# Designing a nanobody against a Clostridiaceae DUF2007 protein

The target is a DUF2007 domain-containing protein from a Clostridiaceae bacterium.

Target sequence (possibly a single domain): MKFLYCEHCHYAFEDEQCPACGNKKVREPLSNDACFLCEKQMMWAEMLAEALKNNGIPVVLKKRMGMGMALKVGPMMERCKVYVPFSCLQKAREIVDEMFSETNGSDVT

Starting nanobody (numbered sequentially): QVQLVESGGALVQPGGSLRLSCAASGFTSGIIYSRWYRQAPGKEREWVAGMFHKFGSTSYEDSVKGRFTISRDDARNTVYLQMNSLKPEDTAVYYCNVFSKRLYWGQGTQVTVSS

A model of the two together, with the target as the first chain:
């Protein structure tokens, strides 16, 4: 089954419509399409970005610093969305799964 | 090739101290985090201590707080677990893991606390 890509949500998926917004006007992903990987708190997103770069995977973080200030959360508690090229998406998902697989009892996750 | 080797496990009496070492070799990227786990016979492996290397923060399982200290020596690329005031319930095989490019595990070192 081939992947489809939603230009609105930046999701790559195997379903017939975007799982995030339901958009049915989807296309095949290009290798350099920016794809949503995950959302993490700032500290974890920065550590994940370092792990991805260590593996030769380009990464973009989209931070919500202004929203965090409006919601009275500190910078390290703010959420970041993490994006990678489609060509790296499968490898990036494996890195996320491994990085977070042994978090039982950790104070910082 | 990346390797993690734990050492320093021994038989000690209750109240004694040990320092475990986790020597990392072959790393081409910096360590992002390191953790110590332990597994007693017939029990599930449990997390003991962790350190985020960039931020310098450490955390500990409640039963070892104040007795165990995780630390590192960047020059030797080695992670340590200082264990003080050892109790029989600390008896286990101790494992380190680290994340750099991926998650790496050591083979373990046996700690036995017995009179």
């Amino acid at each position: 089954m081939k992947f489809l890509y939603c230009e609105h949500c930046h999701y790559a998926f195997e379903d017939e419509q975007c799982p995030a917004c339901g958009n049915k006007k989807v296309r095949e992903p290009l290798s350099n399409d920016a794809c949503f990987l995950c959302e993490k708190q700032m500290m974890w997103a920065e550590m994940l970005a370092e792990a991805l770069k260590n593996n030769g995977i380009p990464v973009v973080l989209k931070k919500r610093m202004g929203m965090g200030m409006a919601l009275k959360v500190g910078p390290m508690m703010e959420r970041c969305k993490v994006y990678v090229p489609f060509s790296c998406l499968q490898k990036a998902r494996e890195i996320v799964d491994e990085m977070f697989s042994e978090t039982n009892g950790s104070d910082v996750t | 090739q990346v390797q993690l080797v734990e050492s320093g496990g021994a038989l000690v009496q209750p109240g004694g101290s040990l320092r475990l070492s986790c020597a990392a070799s072959g790393f081409t990227s910096g360590i992002i985090y390191s953790r110590w786990y332990r597994q007693a016979p017939g029990k599930e492996r449990e997390w003991v201590a962790g350190m985020f290397h960039k931020f310098g923060s450490t955390s500990y399982e409640d039963s070892v707080k104040g007795r165990f200290t995780i630390s590192r020596d960047d020059a030797r690329n080695t992670v340590y677990l200082q264990m003080n005031s050892l109790k029989p319930e600390d008896t286990a095989v101790y494992y380190c893991n680290v994340f750099s490019k991926r998650l790496y595990w050591g083979q373990g070192t046996q700690v036995t606390v017995s009179s």

All structures and binding effects here are computed predictions, not experimental measurements.

## Design 1

Q: What happens when the starting nanobody, our first template, receives p.Phe55Tyr in CDR2 with p.Phe99Leu and p.Arg102Gly in CDR3?

A: The result is a large predicted loss, with no reliable pose. In the template, Phe55 rests against target Met43, Met47 and Met76, Phe99 covers target Ala51, Glu98 and Met99, and Arg102 forms a salt bridge with target Glu98. Shrinking the CDR3 ring and removing that charge may be costly, though no swap is tested alone.

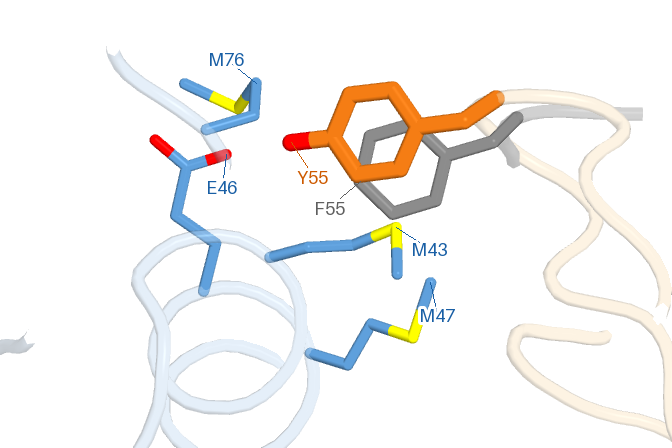
The p.Phe55Tyr swap beside target Met43, Glu46, Met47 and Met76, with the old side chain gray, the new one orange and target residues blue. Here and below, any dashes link polar atoms that lie close in one sampled model; a bond that most other predictions lack is treated as absent in the text.

## Design 2

Q: How does the template respond to p.Arg35Lys in CDR1 with p.Asn97Arg and p.Leu103Tyr in CDR3?

A: Predicted affinity decreases sharply, and the binder's placement is uncertain. The template's Arg35 hydrogen-bonds to the backbone of target Glu102, which Asn97 only grazes, while Leu103 lies against target Glu98. Lysine offers fewer hydrogen-bond donors, and the two bulkier residues might crowd the interface.

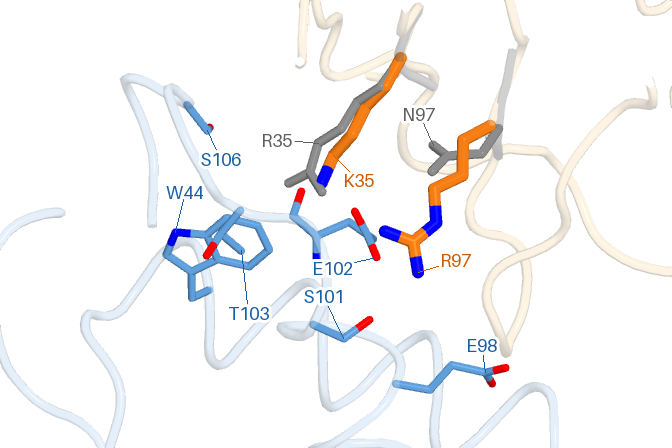
The p.Arg35Lys and p.Asn97Arg swaps, overlaid on the template's pose near target Glu98, Ser101 and Glu102.

## Design 3

Q: What follows from p.Arg35His, p.Phe52Tyr and p.Phe99Trp, one in each CDR?

A: The trio is predicted to impair binding severely, and yields no trustworthy pose. The template's Phe52 nestles against target Met43, Trp44 and Met47, a greasy patch where a hydroxyl may lack a partner. Tryptophan could also overfill Phe99's site, and histidine lacks Arg35's reach.

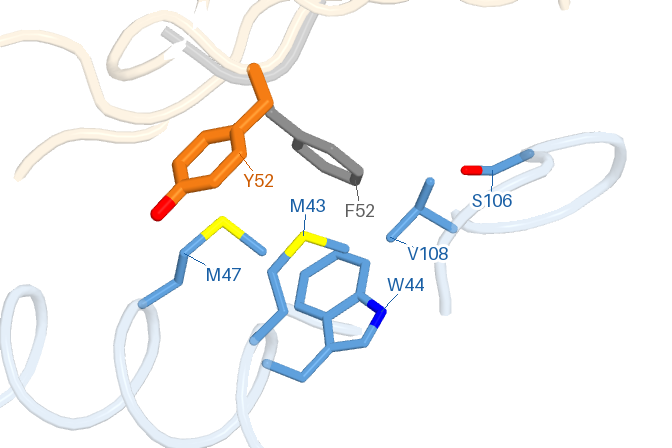
The p.Phe52Tyr swap, overlaid on the template's pose near target Met43, Trp44 and Met47.

## Design 4

Q: What do p.Lys54Arg and p.Phe55Tyr, neighbors in CDR2, do together?

A: They give a clear predicted gain, and this design becomes the template. The binder's Lys54 hardly reached target Glu46 and Glu50, whereas arginine's broad, charged tip forms salt bridges with both. Tyr55 keeps the ring against target Met43, Met47 and Met76, and adds hydrogen bonds to Glu46 and the Met43 backbone.

Both swaps seem suited to a hydrophobic patch with an acidic rim. Tyr55 also appeared in design 1, so that loss probably involved its companions.

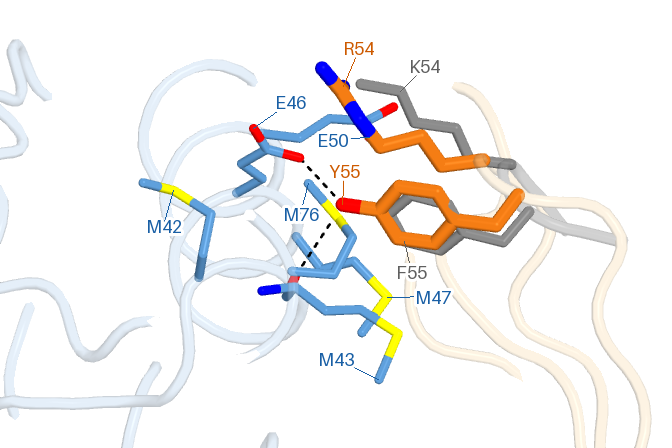
The p.Lys54Arg and p.Phe55Tyr swaps with target Met43, Glu46, Met47, Glu50 and Met76.

## Design 5

Q: How do p.Ile32Thr in CDR1, p.His53Ser in CDR2 and p.Lys101Asn in CDR3 fare?

A: They are predicted to be very harmful. The binder's Ile32 fits against Met47, Glu50 and Ala51 on a target helix, but the smaller, polar threonine touches only Glu50. The binder moves, and its Tyr55 loses the bond to target Met43. Binder position 53 has no lasting contact either way, and Asn101 preserves lysine's contacts, so lost hydrophobic packing is the likeliest cause.

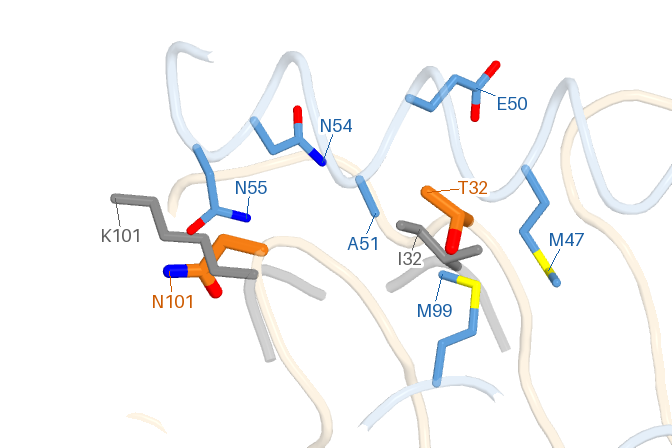
The p.Ile32Thr and p.Lys101Asn swaps with target Met47, Glu50, Ala51, Asn54 and Asn55.

## Design 6

Q: What comes of p.Gly30Ser and p.Ser34Thr in CDR1 with p.Lys101Asn?

A: Predicted affinity increases, and all three swaps enter the template. The binder's Gly30 only brushed target Asn54; serine hydrogen-bonds to target Glu50 and Asn54, and its backbone also bonds to Asn54. A small hydroxyl side chain appears well matched to this polar spot.

The binder's Thr34 makes no stable contact, and Asn101, like lysine, lies against target Asn54 with a backbone bond to Asn55. Binder Tyr33 and Arg102 give up some packing. Ser30 is the most plausible contributor, although it is not isolated.

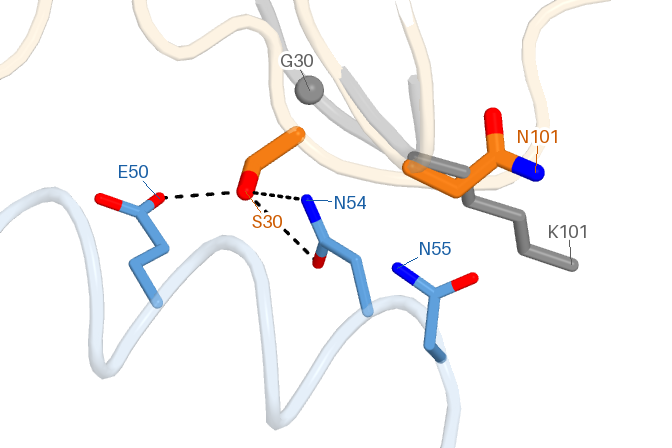
The p.Gly30Ser and p.Lys101Asn swaps with target Glu50, Asn54 and Asn55.

## Design 7

Q: What is the effect of p.Ile32Asn with p.Ser59Asp in CDR2?

A: A steep predicted loss follows. The binder's Asn32 hydrogen-bonds to target Glu50 and the Met47 backbone, but gives up isoleucine's packing on Glu50 and Ala51. Asp59 drops serine's bonds to Thr109 at the target's tail, and binder Ser30 loses a bond to target Asn54. New polar bonds may be poor compensation for a snug hydrocarbon fit.

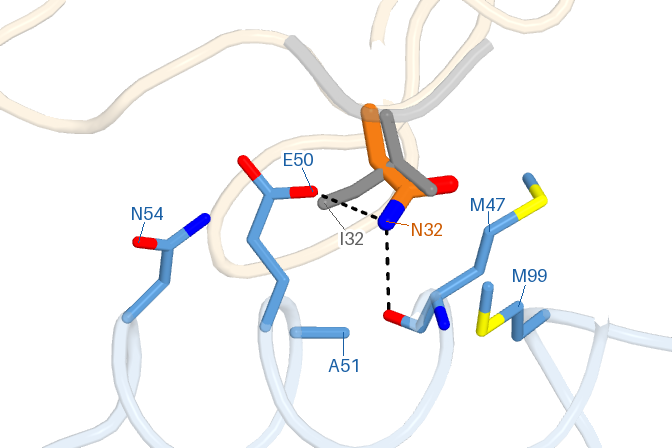
The p.Ile32Asn swap with target Met47, Glu50 and Ala51.

## Design 8

Q: Where do p.Arg54Lys, p.Phe99Leu and p.Asn101Arg lead?

A: Predicted affinity falls substantially, and the pose changes. Lysine at binder position 54 loses both salt bridges. The binder's Phe99 spans target Ala51, Ile95, Glu98 and Met99, whereas leucine reaches only Met99. Arg101 adds hydrogen bonds to target Asn54 and Asn55 but brings its positive charge near target Lys91. The lost bridges, reduced packing and repulsion could all contribute.

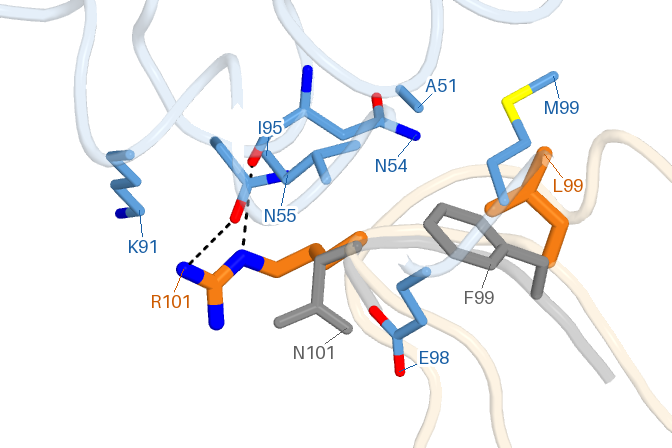
The p.Asn101Arg and p.Phe99Leu swaps with target Ala51, Asn54, Asn55, Lys91, Ile95 and Met99.

## Design 9

Q: What if p.Ile32Pro accompanies p.Tyr55Arg and p.Thr58Ser in CDR2?

A: The swaps are predicted to impair binding greatly, and no dependable pose emerges. Proline may distort CDR1, while arginine removes the ring that covers target Met43, Met47 and Met76. The template's Thr58 scarcely meets target Thr109, making that swap a weaker suspect.

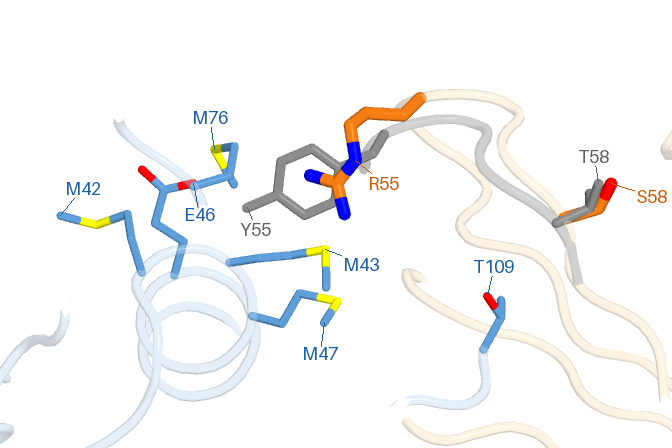
The p.Tyr55Arg and p.Thr58Ser swaps, overlaid on the template's pose near target Met43, Met47, Met76 and Thr109.

## Design 10

Q: How does the design fare with p.Ile32Asn and p.Tyr33Phe in CDR1, plus p.Ser100Thr in CDR3?

A: There is a large predicted loss, with the pose unresolved. Phenylalanine lacks a hydroxyl for the bond between binder Tyr33 and the target's Met99 backbone. Binder Ser100 bonds to target Asn54 through its backbone, which threonine could in principle also do. Polar Asn32, shared with design 7, is a recurring suspect.

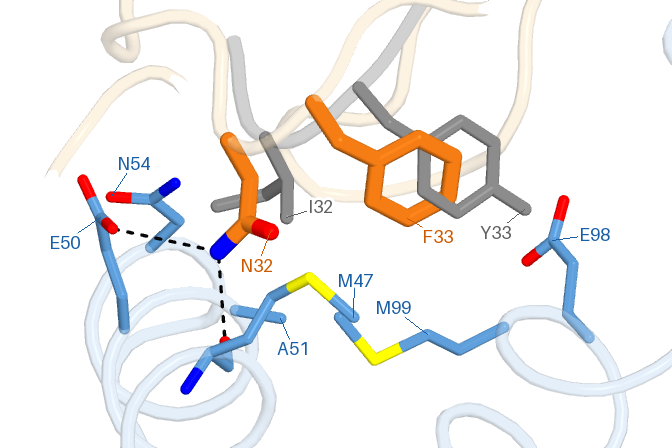
The p.Ile32Asn and p.Tyr33Phe swaps with target Met47, Glu50, Ala51 and Met99.

## Design 11

Q: What do three ring-bearing replacements, p.Ile32His, p.Arg35Phe and p.Ser59Phe, bring?

A: This combination is predicted to be strongly harmful, and cannot be placed with confidence. In the template, Arg35 and Ser59 both hydrogen-bond to target Thr109, which phenylalanine side chains cannot do. Histidine may also be too polar or wide for Ile32's site beside target Met47 and Ala51.

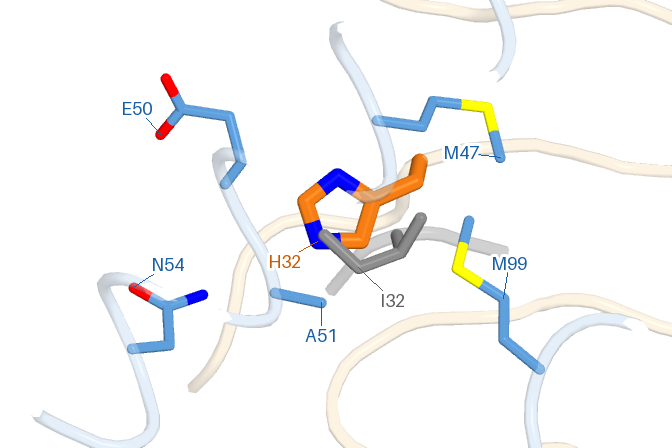
The p.Ile32His swap with target Met47, Glu50 and Ala51.

## Design 12

Q: What results from p.Ile32Leu with p.Leu103Arg?

A: Predicted affinity decreases, though less than in the preceding design. The binder's Leu32 retains isoleucine's three partners, and Arg103 adds bonds to the backbones of target Glu98 and Met99. However, binder Ser30 loses its hydrogen bonds to target Glu50 and Asn54. Leucine's different branching may nudge CDR1, but a role for Arg103 cannot be excluded.

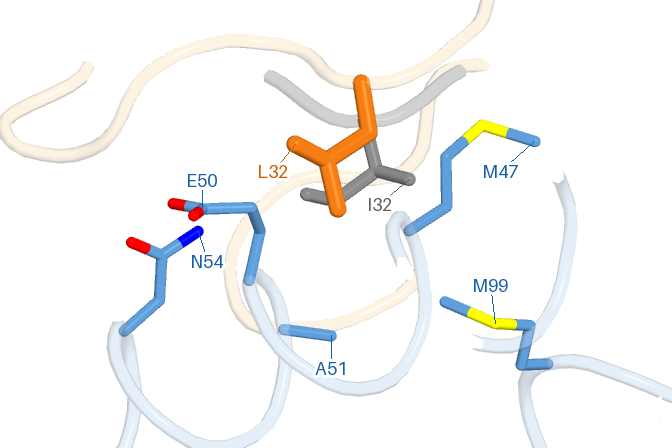
The p.Ile32Leu swap with target Met47, Glu50, Ala51 and Asn54.

## Design 13

Q: What happens with p.Tyr33Ile and p.Ser59Phe?

A: The pair is predicted to be harmless but offers no gain, so the template stays. The binder's Ile33 trades the bond to target Met99 for packing against target Trp44. Binder positions 35, 52 and 59 all release target Thr109, while framework Tyr37 gains a bond to target Glu102. The tail contacts and Tyr33's bond thus look replaceable, suggesting that other swaps drove the losses in designs 7, 10 and 11.

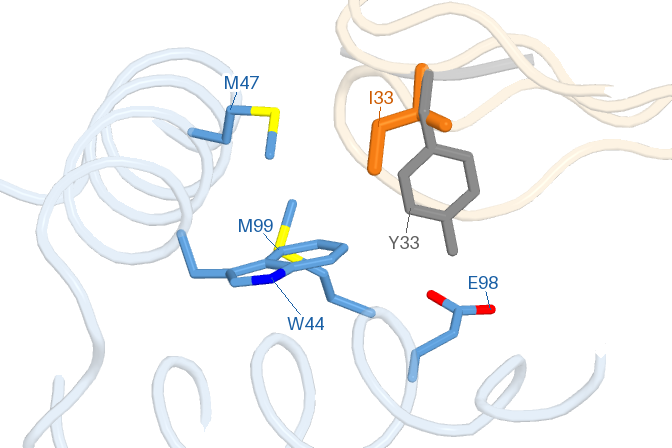
The p.Tyr33Ile swap with target Trp44, Met47 and Met99.

## Design 14

Q: How do p.Gly50Arg in CDR2 and p.Leu103Asp affect the template?

A: They produce a major predicted loss. The binder's Leu103 lies against target Glu98 and bonds to it through the backbone; aspartate loses both contacts and puts two negative charges close together. Arg50 reaches target Asn104, where glycine only skimmed Thr109. The binder is displaced and its Ile32 leaves target Met47, plausibly through repulsion, added bulk or both.

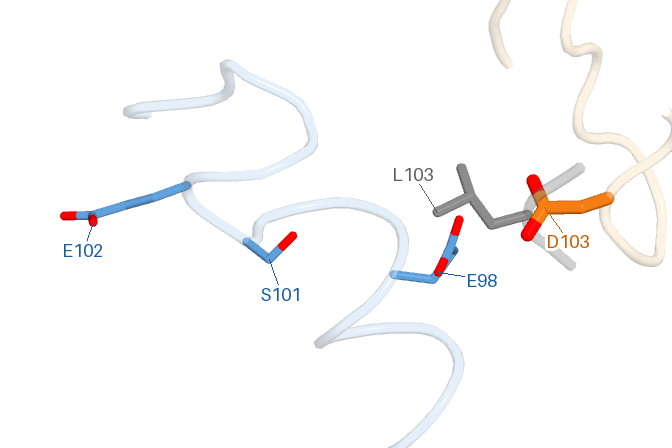
The p.Leu103Asp swap with target Glu98, Ser101 and Glu102.

## Design 15

Q: What is the outcome of p.Arg35Ser, p.Gly50Asp and p.Thr58Ala?

A: Predicted affinity drops heavily, with no credible pose. Binder Gly50 and Thr58 hardly touch target Thr109, and Arg35's contact there seemed dispensable in design 13, so the contacts do not explain the loss well. Removing a positive charge and adding a negative one may be unfavorable near this acidic surface.

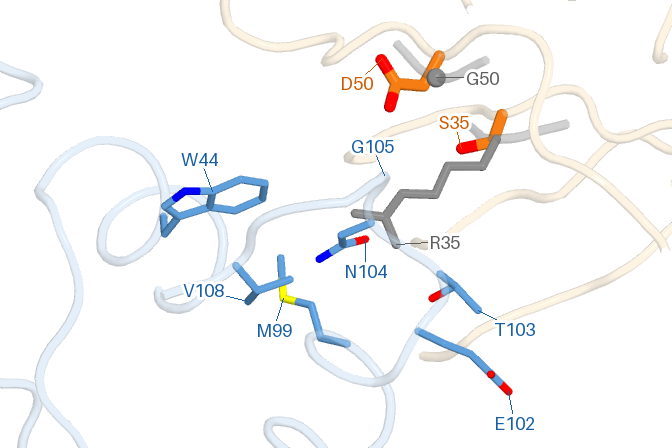
The p.Arg35Ser and p.Gly50Asp swaps with target Trp44, Glu102, Asn104 and Val108.

## Design 16

Q: What do p.Tyr33Arg and p.Tyr55His change?

A: They are predicted to impair binding markedly. The binder's Arg33 keeps the bond to the target's Met99 backbone. His55 still touches target Met43 and Met47, but loses Met76 and both of tyrosine's hydrogen bonds. The pose moves, and binder Ile32 slips off target Met47. The smaller ring may cover the methionines poorly, though Arg33 could share responsibility.

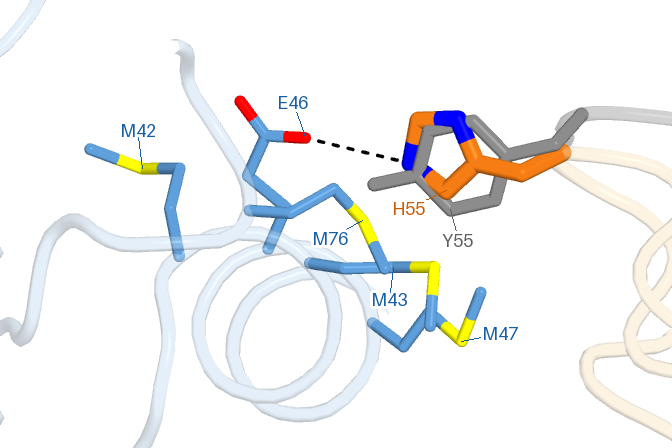
The p.Tyr55His swap with target Met43, Glu46, Met47 and Met76.

## The best design

Design 6 is the best overall, carrying p.Gly30Ser, p.Ser34Thr, p.Lys54Arg, p.Phe55Tyr and p.Lys101Asn. It shows a large predicted gain over the starting nanobody, with a moderately confident modelled interface.

Final sequence: QVQLVESGGALVQPGGSLRLSCAASGFTSSIIYTRWYRQAPGKEREWVAGMFHRYGSTSYEDSVKGRFTISRDDARNTVYLQMNSLKPEDTAVYYCNVFSNRLYWGQGTQVTVSS

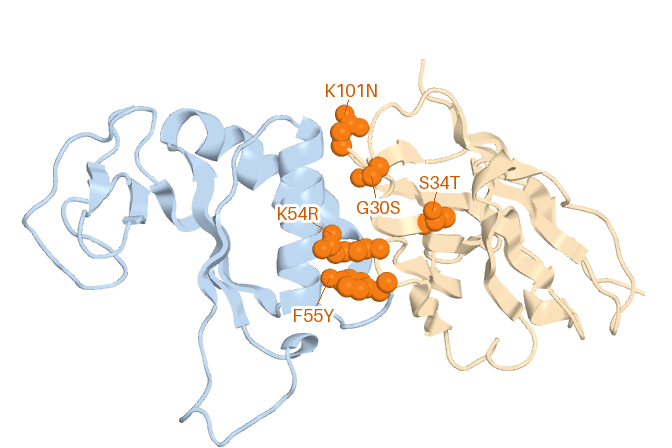
The final complex, with the target pale blue, the binder pale orange and side chains that differ from the start as orange spheres.

## What this target wants

Because swaps were always combined, preferences at single positions are inferences. The predictions favor a hydrophobic core on the target's helices: binder Ile32 against Met47 and Ala51, Phe52 against Met43, Trp44 and Met47, Tyr55 over the methionine patch, and Phe99 across Ala51, Ile95 and Met99.

Around that core, they favor polar and positive partners. Binder Arg54 bridges target Glu46 and Glu50, Tyr55's hydroxyl reaches Glu46, and Ser30 bonds to target Glu50 and Asn54. CDR3 supplies backbone bonds to target Asn54, Asn55 and Glu98, while binder Arg102 and framework Arg45 pair with target Glu98 and Glu102, respectively. Binder positions 33 and 59 appear more flexible.

The predictions argue against polar residues or proline at binder position 32, losing the six-membered rings at 55 and 99, and placing acid beside target Glu98. Replacing binder Arg35 or Gly50 also calls for caution, since every design doing so shows a large predicted loss.